Substitutions in a minibinder against a STAS/SEC14 domain protein

The target was a STAS/SEC14 domain-containing protein from Steroidobacteraceae: MSESNQSQVAVNLTDSLIVARVRGCPTEAVLQKCQAEVLSLVRESGIRKVLYDALEMEPPPVSIPWAQRALDEQLIDVKLRRAIVVPNTKLAFLARLAFGDGDYRVFYEDKLAAMGWLAEENV

The starting binder had 70 residues: QDQESLTSVEEYIEIGLDIIEDFIKFFSEFLKKIAEAGGSIEGIEEAIPLLKWFLSVVRRGLKELKRRAQ

The binder's two helices lay across a largely hydrophobic surface formed by target Val62, Trp66, Phe93 and Leu97, with charged residues around its rim. Binder Trp53 rested against target Val62, Pro65, Trp66, Arg69 and Leu97, while the binder's N-terminal loop reached a target strand at Tyr108.

All structures and binding effects described here were computed, not measured. Each design was built on, and compared with, the best one so far, called the baseline.

The first design combined Phe23Tyr, Phe54Leu and Arg60Pro. Phe23 had touched target Val62 and Phe54 target Leu97, while Arg60 had formed a salt bridge with target Asp101 and a hydrogen bond to the Gly100 backbone. The combination was predicted to impair binding and was dropped. All three positions lost their firm contacts. Proline may also have strained the second helix, but no single substitution could be blamed.

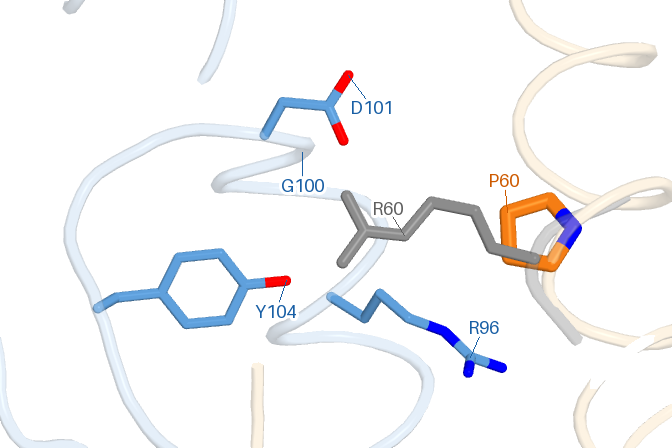
Arg60Pro, with the old side chain in gray, the new one in orange, and target Arg96, Gly100, Asp101 and Tyr104 in blue. Here and below, any dashes link polar atoms that lie close in one sampled model; the text follows the consensus of the predictions, so the two can differ.

Leu6Pro, Pro49Lys and Arg60Leu came next. Leu6, in the loop, had no consistent partner, Pro49 in the second helix only grazed target Trp66, and Arg60 held target Gly100 and Asp101. Predicted binding improved, making this the baseline. Pro6 settled against target Tyr108, and Lys49 lay along target Trp66 and paired with Glu73, whereas Leu60 made no lasting contact. These gains, perhaps with the removal of a helical proline, apparently outweighed losing the arginine.

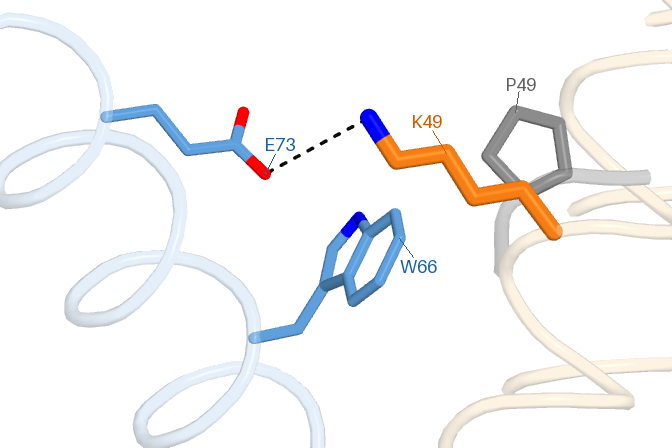
Pro49Lys with target Trp66 and Glu73.

Gly16Leu replaced a first-helix glycine that had only brushed target Phe93. It was predicted to improve binding and was kept. The leucine packed against the aromatic ring, probably filling space that glycine had left empty, and its greater preference for helices may also have helped.

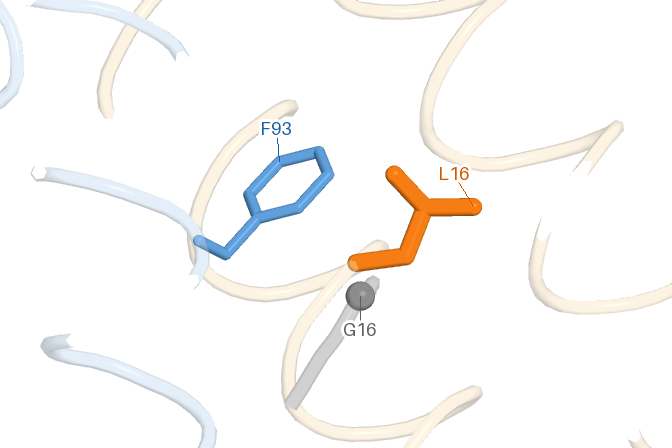
Gly16Leu beside target Phe93.

In the second helix, Leu50Gln changed a residue resting on target Trp66. The substitution was predicted to impair binding, so leucine stayed. Glutamine still reached Trp66, which suggests that a polar amide was a poorer partner for the indole ring than a hydrocarbon side chain.

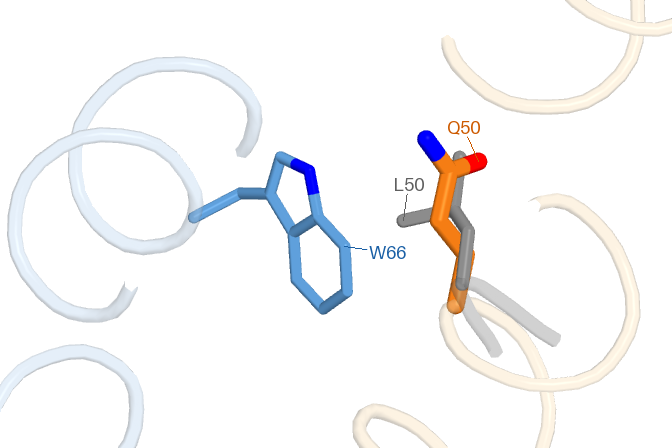
Leu50Gln beside target Trp66.

Asp22Pro altered a first-helix residue that lay against target Pro61 and Val62 and hydrogen-bonded to the Val62 backbone. Predicted binding was severely impaired, and the baseline stood. Proline kept none of these contacts. Its side chain cannot accept a hydrogen bond, and its ring probably distorted the helix as well.

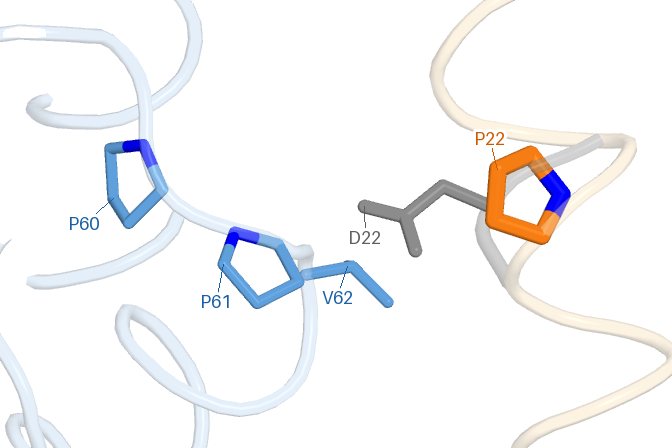
Asp22Pro with target Pro60, Pro61 and Val62.

Leu50Val was paired with Gly61Trp, both in the second helix. Leu50 had leaned on target Trp66, and Gly61 had scarcely reached target Phe93. Together they left predicted binding about the same, and neither was kept. Val50 still met Trp66, and Trp61 covered target Phe93 and Leu97. Contacts also appeared elsewhere, so the lack of benefit had no clear explanation, though opposing effects may have cancelled.

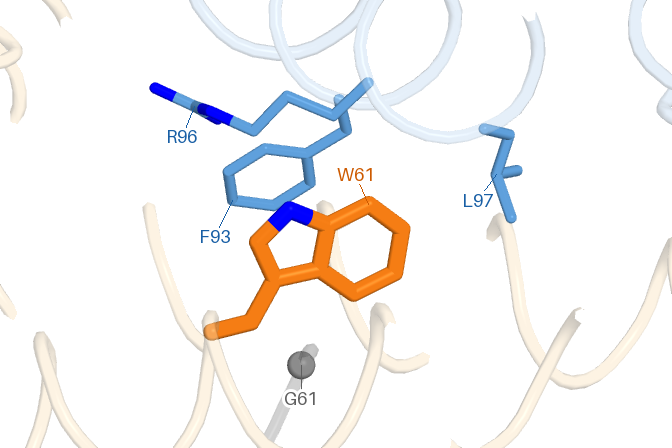
Gly61Trp with target Phe93, Arg96 and Leu97.

Another design joined Leu60Arg to Gly61Glu. In the current baseline Leu60 lay against target Phe93, which Gly61 only skimmed. The pair was predicted to improve binding and was carried forward. Arg60 regained its salt bridge with target Asp101, while Glu61 packed against Phe93 and paired with target Arg96. Matching the opposite charges on this rim was the likely benefit, although neither substitution was tested alone.

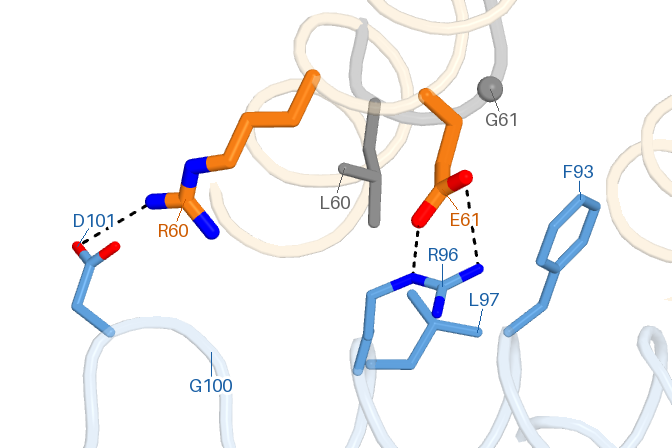
Leu60Arg and Gly61Glu with target Phe93, Arg96, Leu97, Gly100 and Asp101.

Phe26His, Phe30Tyr and Arg60Lys were made together. In the first helix, Phe26 had contacted target Ser63 and Trp66, and Phe30 had just reached Trp66; Arg60 had paired with target Asp101. This set was predicted to impair binding and was discarded. His26 touched target Pro61 and Trp66, Tyr30 had no stable partner, and Lys60 preserved the salt bridge. Packing shifted elsewhere, with binder Trp53 leaving target Val62, for example. A more polar ring beside Trp66 was one possible cause.

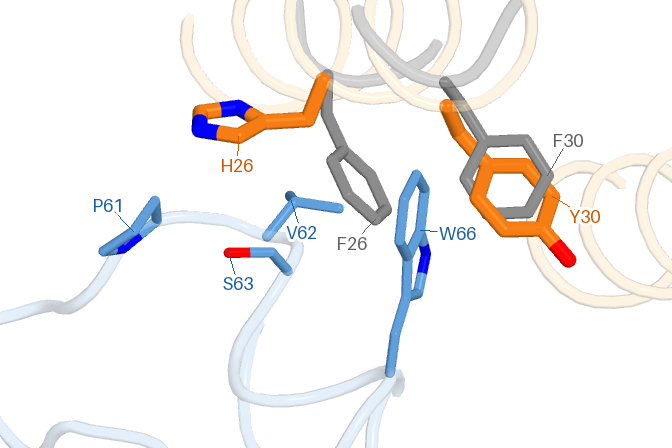
Phe26His and Phe30Tyr with target Pro61, Val62, Ser63 and Trp66.

Ile15Thr, Lys49Tyr and Leu50Phe followed. Ile15, in the first helix, had nestled among target Thr89, Lys90 and Phe93, and the other two had lain on target Trp66. Modelled binding was impaired, and the baseline was retained. All three new residues kept those partners, and Tyr49 hydrogen-bonded to target Glu73, although binder Asp22 slipped off target Pro61. The contacts explained little; threonine may have been too polar, or the two rings too bulky.

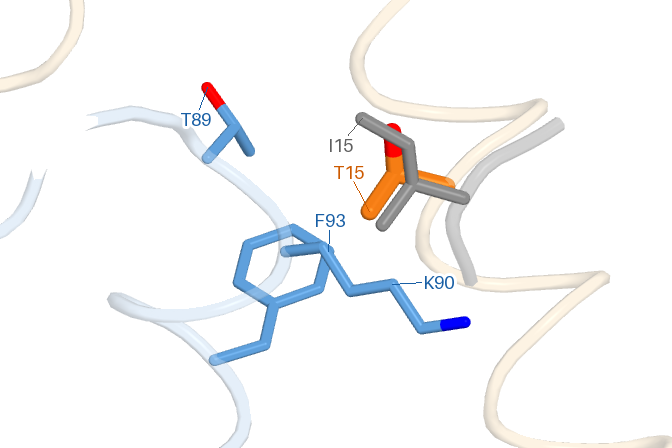
Ile15Thr with target Thr89, Lys90 and Phe93.

Val57Gly removed a second-helix side chain that had pressed on target Leu97. The change was predicted to improve binding and entered the baseline. Glycine hardly touched Leu97, but binder Arg60 gained a hydrogen bond to the backbone of target Arg96. Losing the branched side chain may have let the helix sit closer to the target.

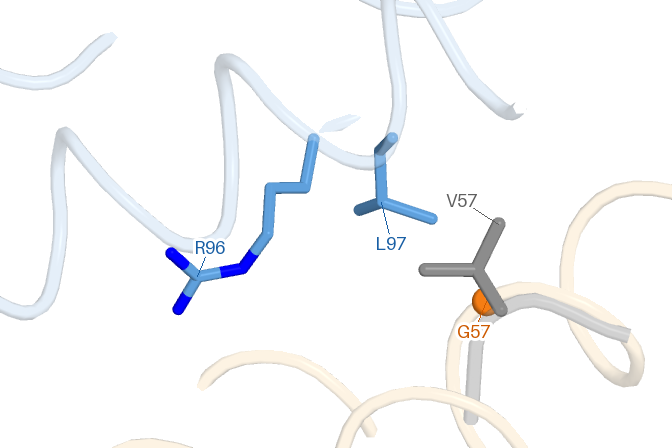
Val57Gly with target Arg96 and Leu97.

At the N-terminus, Gln1Trp replaced a residue whose backbone hydrogen-bonded to target Arg105. Predicted binding was essentially unchanged, and glutamine stayed. Tryptophan kept the bond and added packing against Arg105, which may have been worth little at a mobile chain end.

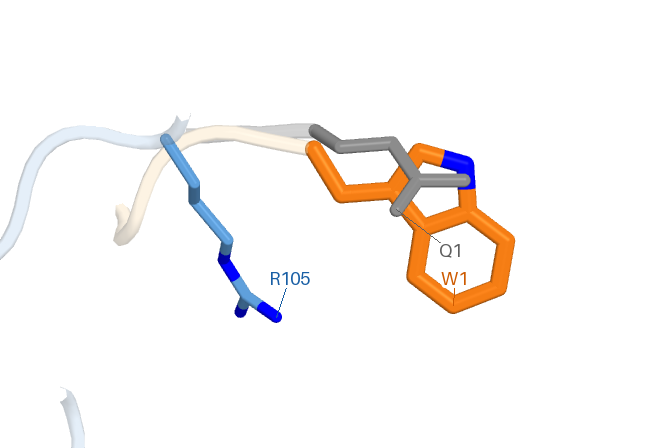
Gln1Trp beside target Arg105.

Gln1Leu changed the same partner of target Arg105. It too made no appreciable difference to predicted binding and was set aside. The hydrogen bond survived, presumably because it used the binder's main chain.

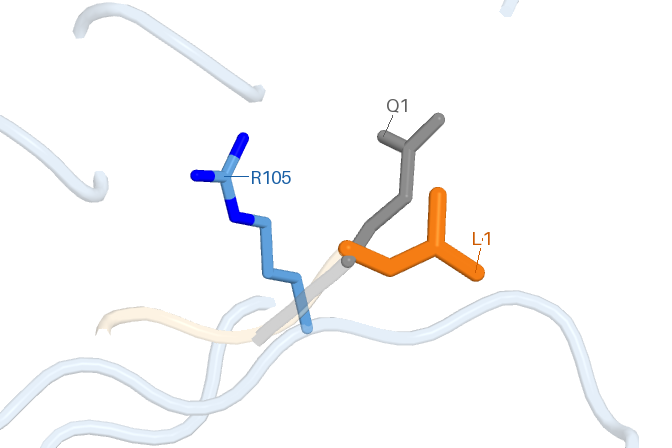
Gln1Leu beside target Arg105.

Asp2Glu lengthened a loop residue that formed a salt bridge with target Arg96, touched target Val106 and hydrogen-bonded to its backbone. Computed binding held level, so aspartate remained. Glutamate retained only the hydrogen bond, suggesting that the other contacts contributed little.

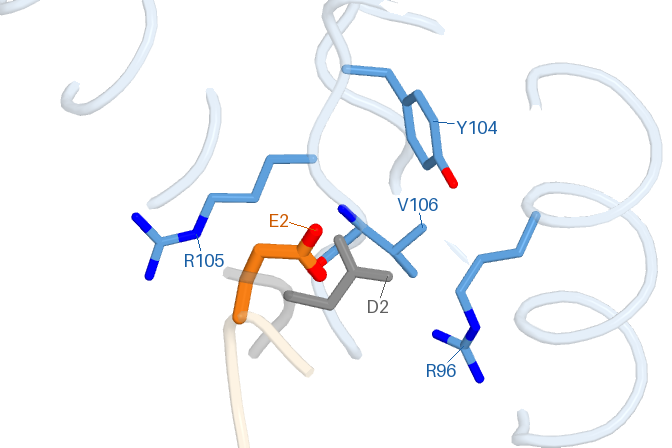
Asp2Glu with target Arg96, Tyr104, Arg105 and Val106.

Thr7Ser took a methyl group from a loop residue lying against target Thr89. The predicted effect on binding was neutral, and the baseline stood. Serine hydrogen-bonded to Thr89 instead, perhaps exchanging one modest interaction for another.

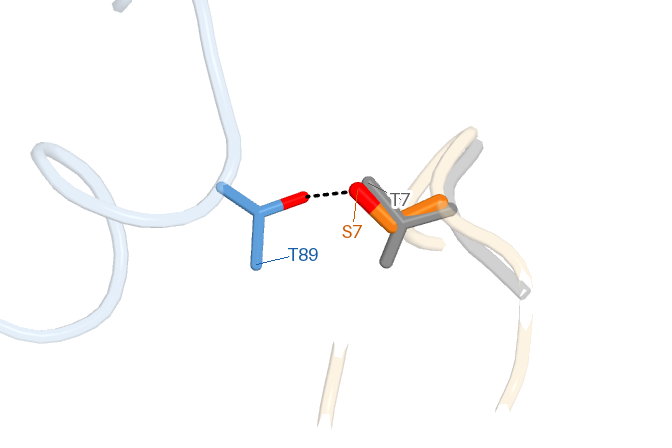
Thr7Ser beside target Thr89.

Gln1Ile put a branched side chain on the residue bonded to target Arg105. Binding was predicted to stay much the same, and the substitution was not adopted. The backbone hydrogen bond persisted, as it had with tryptophan and leucine, so side-chain identity seemed unimportant here.

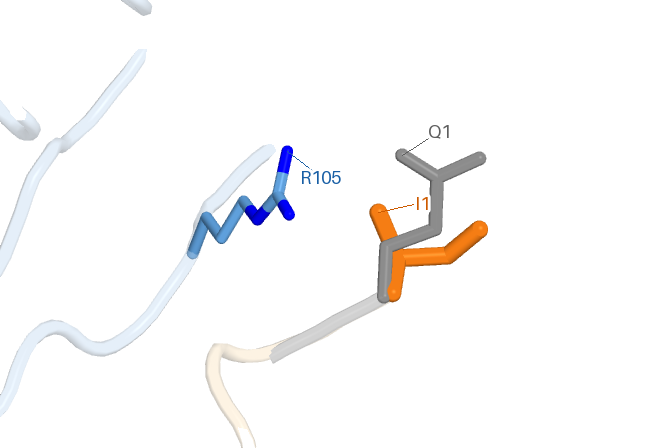
Gln1Ile beside target Arg105.

Phe23Ala removed a first-helix ring that rested on target Val62. Predicted binding hardly moved, and phenylalanine was retained. Alanine still touched Val62, and binder Phe26 now reached it too, possibly compensating for the missing ring.

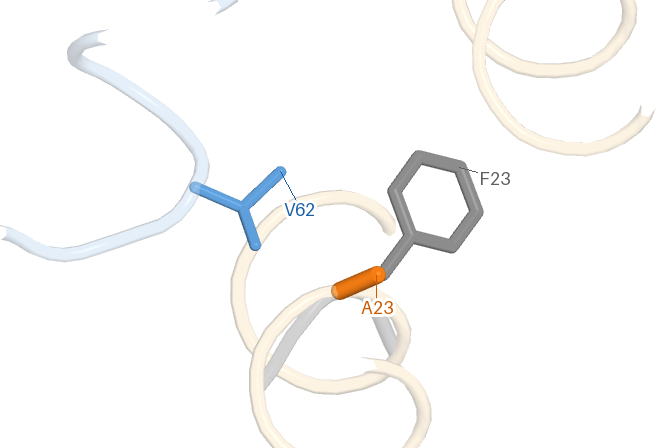
Phe23Ala beside target Val62.

Gln3Glu added a charge to the loop. Gln3 had paired backbone to backbone with target Val106, lain against Phe107 and Tyr108, and hydrogen-bonded to the Tyr108 backbone. No clear change in binding was predicted, so glutamine stayed. Glutamate kept the Phe107 and Tyr108 contacts but lost the Val106 bond and sat near the like-charged target Asp110. Exposure to solvent may have softened that repulsion.

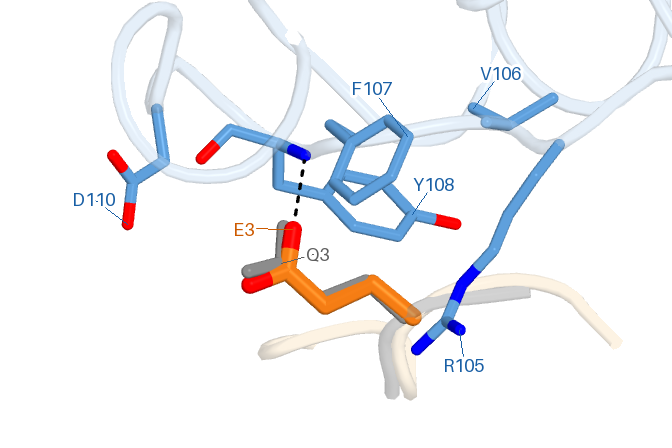
Gln3Glu with target Val106, Phe107, Tyr108 and Asp110.

Glu4Phe replaced a loop residue in glancing contact with target Tyr108. The design roughly matched the baseline in predicted binding and was not kept. Phenylalanine engaged Tyr108 no more firmly, probably because this position pointed mostly away from the target.

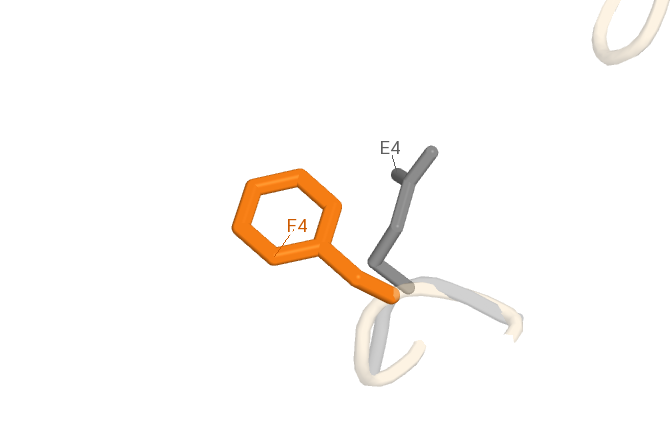
Glu4Phe in close-up, with no target residue near enough to be drawn.

Glu46Arg reversed the charge of a second-helix residue that touched target Trp66. This left predicted binding about where it was, and glutamate remained. Arginine found no regular partner, suggesting that the original contact was dispensable.

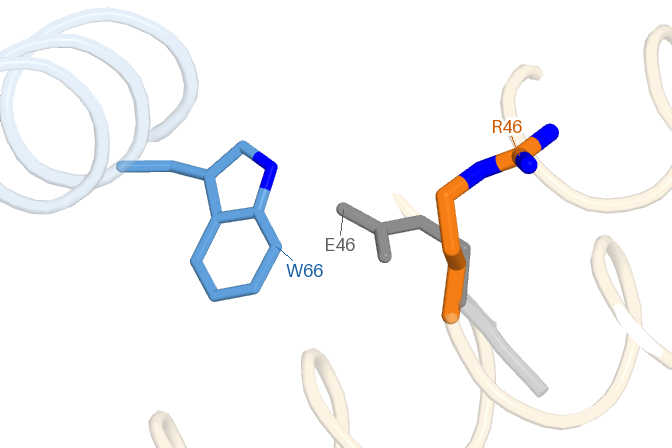
Glu46Arg with target Trp66.

The best design overall carried Leu6Pro, Gly16Leu, Pro49Lys, Val57Gly and Gly61Glu, with Arg60 restored. It was predicted to bind far better than the starting binder.

Its sequence was: QDQESPTSVEEYIEILLDIIEDFIKFFSEFLKKIAEAGGSIEGIEEAIKLLKWFLSGVRRELKELKRRAQ

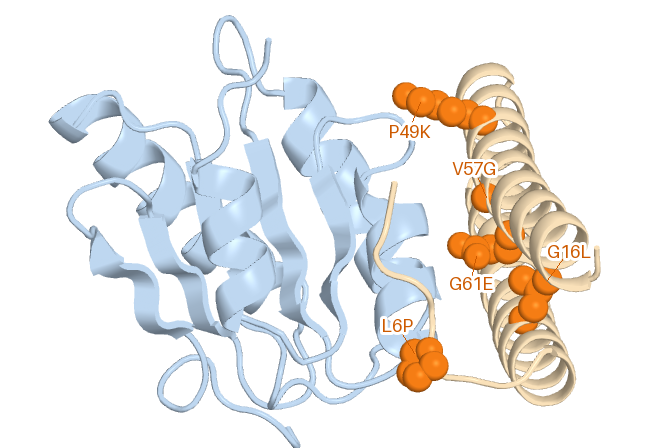
The final complex, with the target in pale blue, the binder in pale orange and the side chains that differ from the start as orange spheres.

Against this target, the predictions favored hydrophobic side chains over the central surface: binder Tyr12, Ile15, Leu16 and Ile19 around target Phe93, binder Phe26, Leu50 and Trp53 on target Trp66, and binder Phe54 against target Val62 and Leu97. Single substitutions supported leucine at positions 16 and 50, while the case for the others rested on contacts or combined changes. Bulk was not always useful, since glycine outperformed valine at position 57 and alanine sufficed at position 23.

At the rim, the predictions favored binder Asp22 bonded to the target backbone, along with complementary charges: binder Lys49, Arg60 and Glu61 facing target Glu73, Asp101 and Arg96, respectively, though these three were only changed in combinations. The binder's N-terminal loop lay along the target strand and tolerated varied side chains. The changes to avoid were proline at position 22 above all, a polar residue such as glutamine at position 50, and, less certainly, proline within the second helix.